# Redesigning a nanobody against an eL8/eL30/eS12/Gadd45 domain protein

The starting design was a 124-residue nanobody (VHH) that the model could not place reliably on its target, a ribosomal protein eL8/eL30/eS12/Gadd45 domain-containing protein. All structures and outcomes here were computed, with designs judged at the predicted interface, and none was measured.

Target: MDLKKIIKDAVRDDRAILGYDKTMKELKTKKPKMIIHANNLPKEKLENITHNSKLLGVDVKEYPDDNVNLGLFCGKPFSVSVLAIKGSEK

Starting nanobody: QVQLVESGGGMVQPGGSLRLSCAASGFTVIDYYMSWVRRAPGKGPEWVSTIKPGTDKISYADSVKGRFTISRDNAKNTLYLQMNSLKPEDTALYYCTAFPPPLVGGDEPAKGYWGQGTQVTVSS

Predicted complex (target, then binder):
Amino acid sequence: MDLKKIIKDAVRDDRAILGYDKTMKELKTKKPKMIIHANNLPKEKLENITHNSKLLGVDVKEYPDDNVNLGLFCGKPFSVSVLAIKGSEK
Amino acid sequence: QVQLVESGGGMVQPGGSLRLSCAASGFTVIDYYMSWVRRAPGKGPEWVSTIKPGTDKISYADSVKGRFTISRDNAKNTLYLQMNSLKPEDTALYYCTAFPPPLVGGDEPAKGYWGQGTQVTVSS
Repeated sequence: MDLKKIIKDAVRDDRAILGYDKTMKELKTKKPKMIIHANNLPKEKLENITHNSKLLGVDVKEYPDDNVNLGLFCGKPFSVSVLAIKGSEK
Repeated sequence: QVQLVESGGGMVQPGGSLRLSCAASGFTVIDYYMSWVRRAPGKGPEWVSTIKPGTDKISYADSVKGRFTISRDNAKNTLYLQMNSLKPEDTALYYCTAFPPPLVGGDEPAKGYWGQGTQVTVSS
């Protein structure tokens, strides 16, 4: 799986939800295709993401760098600790 | 007052080389995430390379690995990007960026600082 390509495509196509709070809201209201987190996401937040994602059958992947580099990879002027890839549902 | 001033851009033929510089003031480059980000015409920002605070840990975008080298001179408080084997696809406005290290227990640090950018144009 080419995680960097998945992220780049989702950002280009406006299918990426960026940020912990927005990702949790996406989980509560819709079923995202995938959740991706930086390797330095605080333990409590990672546990919450993992727990809720397992309940909904949503894949969780770790980006192999910290939140500053993930934000830069997304082309944003802010760090990103967690992002969600939108599902293809209507 | 944080400032980042890029220089060293210009026009070059494919296969050529350029060295970009970023003079920093208001903070110490070794203490910050120092990065290069580029913006090609009609495209969004694309991350190029990062050197992490306090270490020699360096990362590159796949598209530039083996051709570009990021470095810093802590005595001059300056970040560099050596660009070799330049391709037309490297044409972009290149920005120097600086991010403070993440806060302990936080997941969203303050916004980073960006310079004005220096233009690199690769064409025959």

Numbering runs sequentially along each chain, without an antibody scheme. Residues belong to the nanobody unless labelled as the target's.

## Trial 1: K52Y, F99V, P102Y

K52Y in CDR2 was combined with F99V and P102Y in CDR3, none of these positions having dependable contacts. Predicted affinity fell. The placement remained uncertain, so contacts could not explain why, and the starting design stayed the current lead.

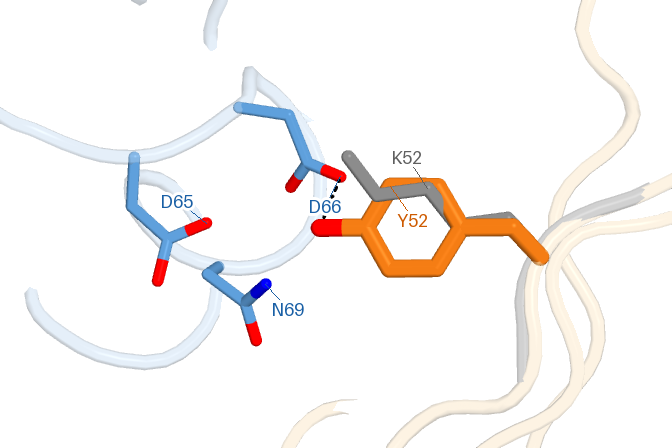
K52Y near target D65, D66 and N69, with the old binder laid onto the new pose, the old side chain gray, the new one orange and target residues blue. Dashes in these pictures mark polar contacts in a single prediction; only those that persist from model to model count as bonds in the text.

## Trial 2: K111Y

K111Y replaced a CDR3 lysine, also without a known partner, with tyrosine. The variant was more likely to bind, by the model, and became the current lead. Y111 rested against target F78, suggesting that an aromatic ring suited this nonpolar spot better than a flexible, charged side chain.

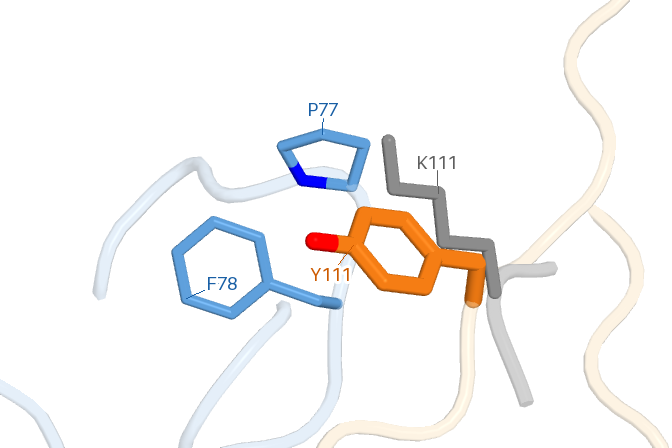
K111Y beside target P77 and F78.

## Trial 3: Y33N, F99M, G112S

Y33N, F99M and G112S came together. In CDR1, Y33 had hydrogen-bonded to target D66 and lain against target D66 and V68. F99 had contacted target V68, L72, P77 and F78, while G112 shared a backbone hydrogen bond with target P77.

Predicted affinity fell sharply, and the binding position became uncertain. Losing two interface rings was a plausible cause, though the effects could not be separated.

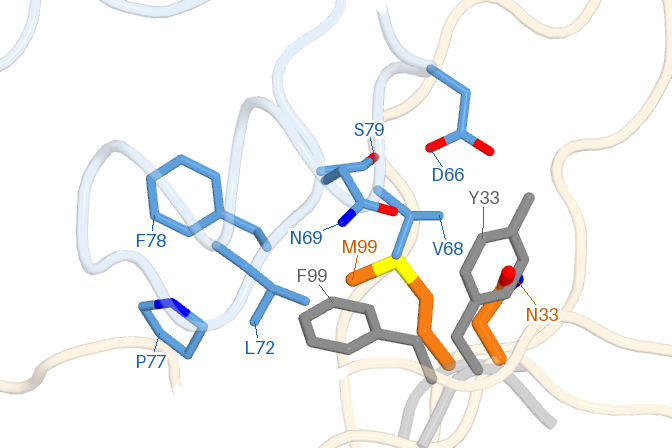
F99M and Y33N among target residues including D66, V68, L72 and F78.

## Trial 4: F99W

F99W enlarged the ring that sat between the target's helical V68 and L72 and its loop residues P77 and F78. This change was expected to reduce affinity. No reliable pose emerged, perhaps because tryptophan was too bulky for the space.

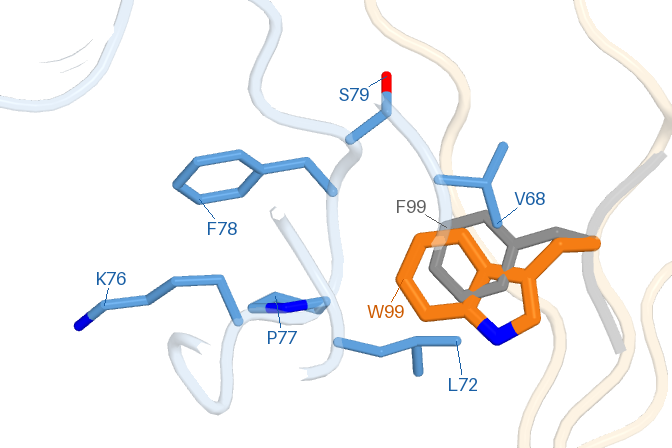
F99W near target V68, L72, P77 and F78.

## Trial 5: F99L

F99L swapped the phenylalanine on that same hydrophobic patch for a smaller, branched side chain. By the model, binding became much less likely. The nanobody lost its defined placement, suggesting that hydrophobicity alone could not replace the ring's reach and flat face.

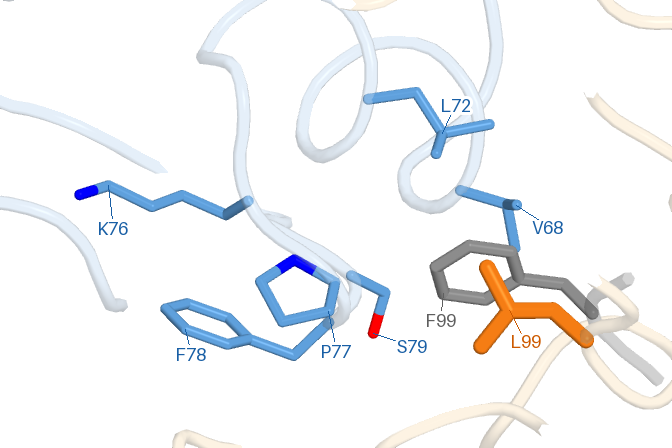
F99L with target V68, L72, P77 and F78.

## Trial 6: F99M

F99M, this time alone, put a flexible chain in place of the ring touching target V68, L72, P77 and F78. Predicted affinity fell, and the pose was again unreliable. Together with tryptophan and leucine, methionine pointed to a preference for phenylalanine's particular size and shape.

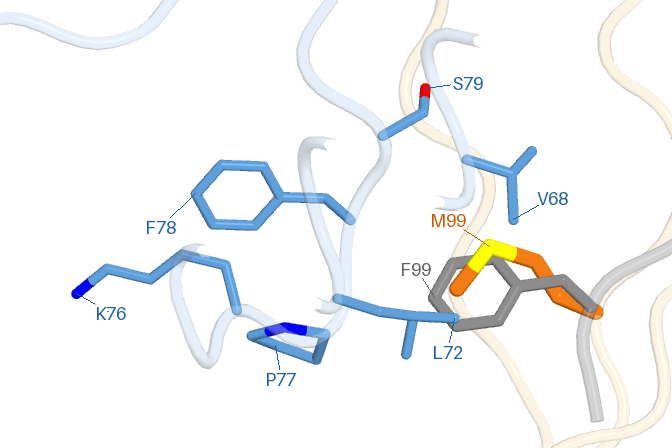
F99M beside target V68, L72, P77 and F78.

## Trial 7: S59H

S59H altered a CDR2 serine that only grazed target D65 and N69. The model rated this variant less likely to bind and could not place it with confidence. Histidine's rigid, mostly neutral ring may have added bulk without complementing the nearby acid.

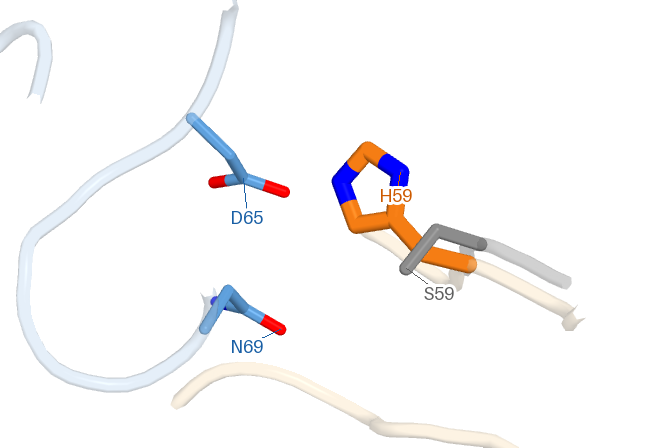
S59H near target D65 and N69.

## Trial 8: P102N

P102N replaced a CDR3 proline in faint contact with target N40 and N67. Predicted affinity was essentially unchanged, and the current lead kept its proline. The asparagine found no lasting partner, so those faint contacts probably contributed little.

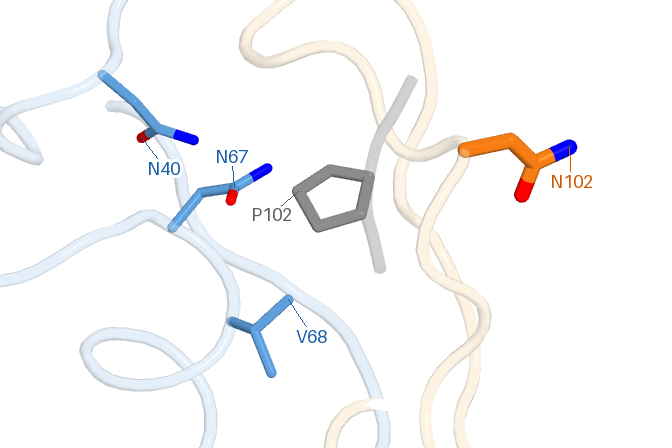
P102N near target N40, N67 and V68.

## Trial 9: Y111A

Y111A removed the ring lying against target F78. The change was expected to reduce affinity, and it left the pose uncertain. Alanine and lysine had now both fared worse than tyrosine, implying that the ring itself mattered, beyond the removal of a charge.

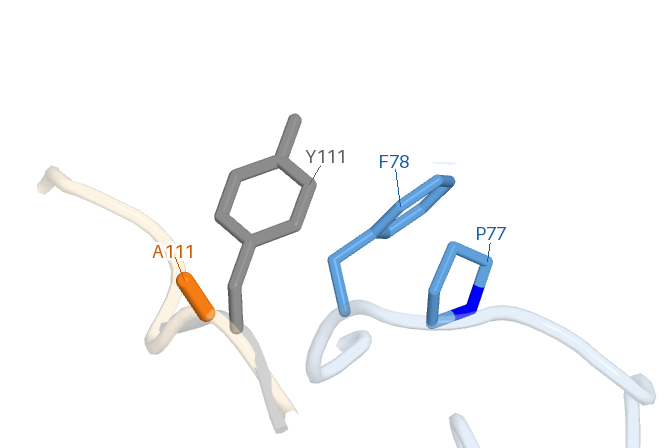
Y111A beside target P77 and F78.

## Trial 10: I58T, V104G, E108G

I58T in CDR2 accompanied V104G and E108G in CDR3. None of the old residues touched the target consistently. Predicted affinity fell, with no dependable pose. Lost contacts did not explain this, although the added glycines might have made CDR3 too flexible.

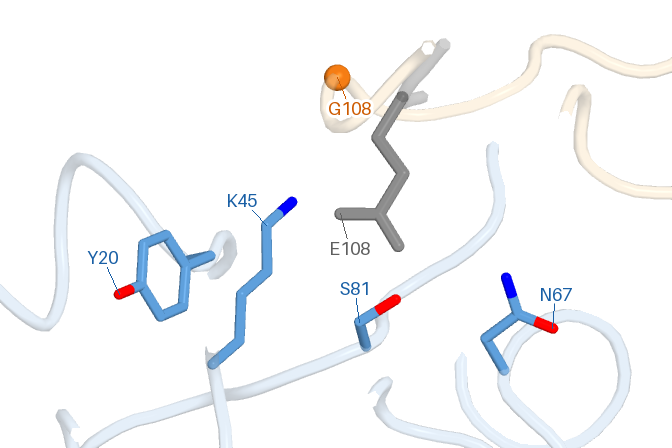
E108G with target Y20, K45, N67 and S81.

## Trial 11: P102V, E108G, Y111K

This trial combined P102V, E108G and Y111K. P102 had brushed target N40 and N67, E108 had no regular partner, and Y111 had leaned on target F78. Binding was less likely, by the model, and the placement became unclear. Undoing the tyrosine from trial 2 was a probable contributor, but was not isolated here.

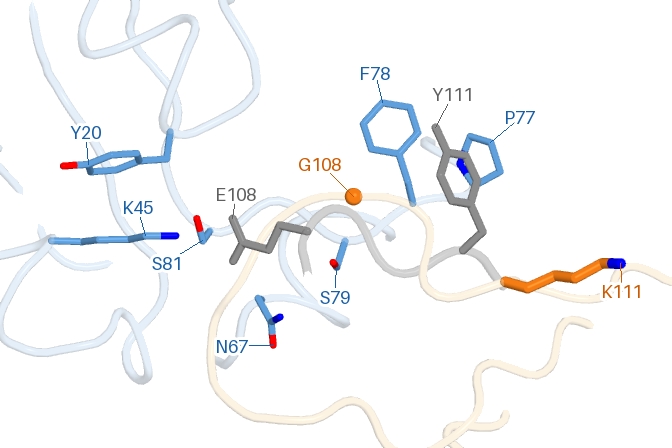
E108G and Y111K among target residues including Y20, K45, P77 and F78.

## Trial 12: S35D

S35D introduced an acid at a CDR1 position that lightly touched target L72. Predicted affinity dropped steeply, and no trustworthy pose remained. A likely reason was the cost of stripping water from a charged group beside a hydrophobic surface.

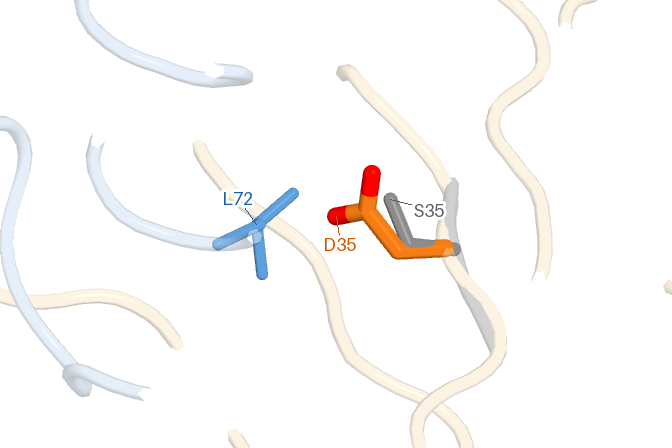
S35D near target L72, with the variant laid onto the earlier design's pose.

## Trial 13: F99L, Y111N, G112E

F99L, Y111N and G112E altered, respectively, the ring on the target's hydrophobic patch, the ring against target F78 and the glycine bonded to target P77's backbone. The combination was expected to reduce affinity greatly, and its pose was unresolved. F99L alone had already caused a large drop, so this said little about the other two changes.

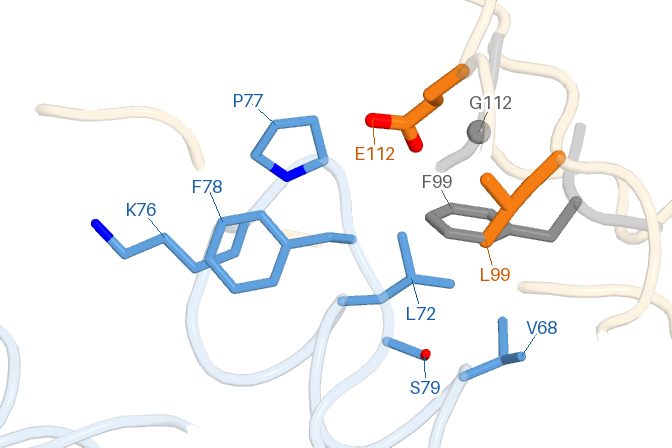
F99L and G112E near target V68, L72, P77 and F78.

## Trial 14: A110S

A110S added a hydroxyl to a CDR3 residue whose backbone hydrogen-bonded to target S79. Predicted affinity held about level, and the change was not carried forward. Serine kept the same bonds, as might be expected of contacts made through the main chain.

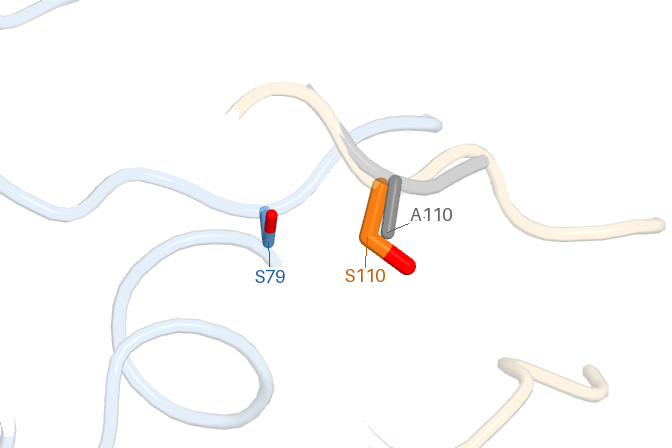
A110S beside target S79.

## Trial 15: I30R, S59R, G106T

I30R, S59R and G106T changed one residue in each CDR. I30 and G106 had no persistent contacts, while S59 skimmed target D65 and N69. Predicted affinity rose, and all three joined K111Y in the current lead.

R59 formed a salt bridge with target D65, T106 just reached target P42, and R30 had no steady partner. Arginine's length and positive charge, which histidine largely lacked, offered a plausible explanation, but no variant tested S59R alone.

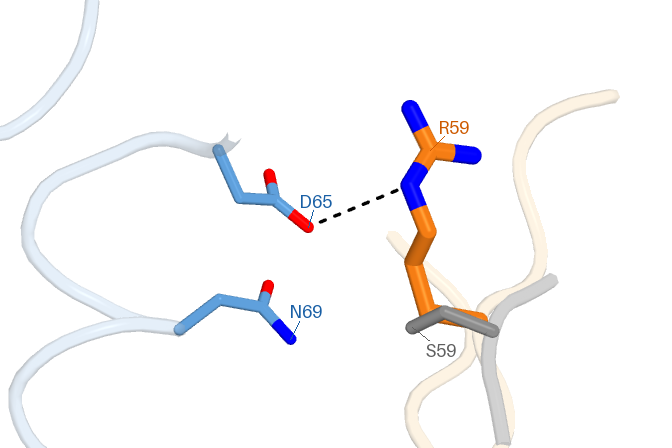
S59R with target D65 and N69.

## Trial 16: P102T

P102T replaced the proline, which in the current lead rested against target V68. This change was expected to enhance affinity greatly, and it was kept.

T102 itself made no stable target contact, but the backbones of L103, G105 and T106 gained hydrogen bonds to target N67, while F99 lost its contact with target P77. Threonine probably let CDR3 take a better-fitting shape. Asparagine had made little difference earlier, so the benefit may have depended on threonine's branched side chain or on the changes from trial 15.

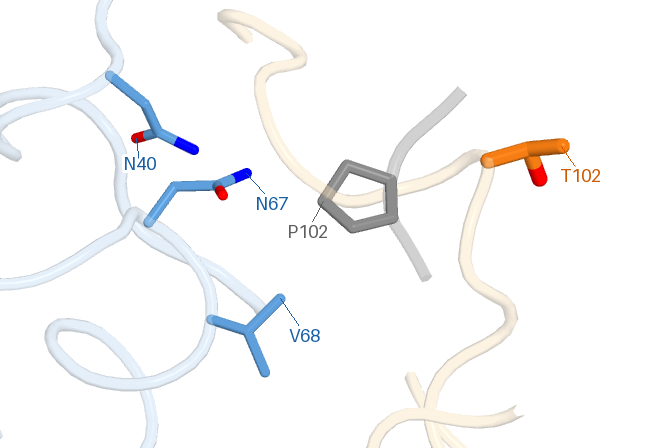
P102T near target N40, N67 and V68.

## Trial 17: K52P

K52P replaced a CDR2 lysine that formed salt bridges with target D65 and D66. The variant was far less likely to bind, by the model, and was set aside.

Proline made no lasting target contact. New contacts from S35 to target L72, F99 to target S79 and T106 to target N67 did not compensate. The lost charge pairing was the likely cause, perhaps compounded by proline's constraint on the backbone.

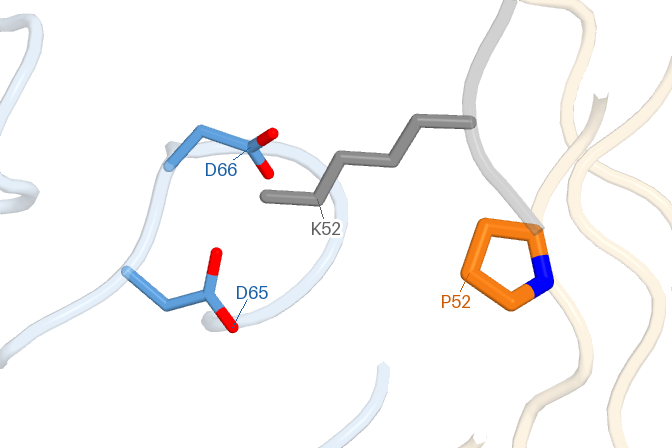
K52P beside target D65 and D66.

## The final design and what this target wants

The best design came from trial 16 and carried I30R, S59R, P102T, G106T and K111Y. Its predicted affinity was far above the start's, and its interface was modelled with confidence.

Final sequence: QVQLVESGGGMVQPGGSLRLSCAASGFTVRDYYMSWVRRAPGKGPEWVSTIKPGTDKIRYADSVKGRFTISRDNAKNTLYLQMNSLKPEDTALYYCTAFPPTLVGTDEPAYGYWGQGTQVTVSS

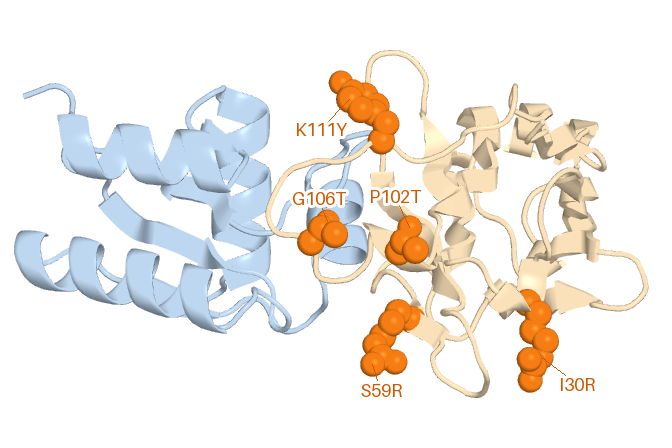
The whole final complex, with the target pale blue, the binder pale orange and side chains that differ from the start as orange spheres.

The predictions favored aromatic side chains on the target's hydrophobic surface: phenylalanine at 99 against target V68, L72 and F78, and tyrosine at 111 against target P77 and F78. Framework residues P45, W47 and W114, never varied, extended this packing. At the target's acidic D65 and D66, the preferred design offered positive charges from K52 and R59, plus a hydrogen bond and packing from Y33.

CDR3's shape also appeared important, since its backbone bonded to target N67, P77, S79 and S81. Threonine was favored at 102, apparently for shaping the loop, while either alanine or serine served at 110. D107 added a salt bridge to target K45.

The predictions argued against replacing F99 even with other hydrophobic residues, removing the ring at 111, or placing aspartate at 35, histidine at 59 or proline at 52.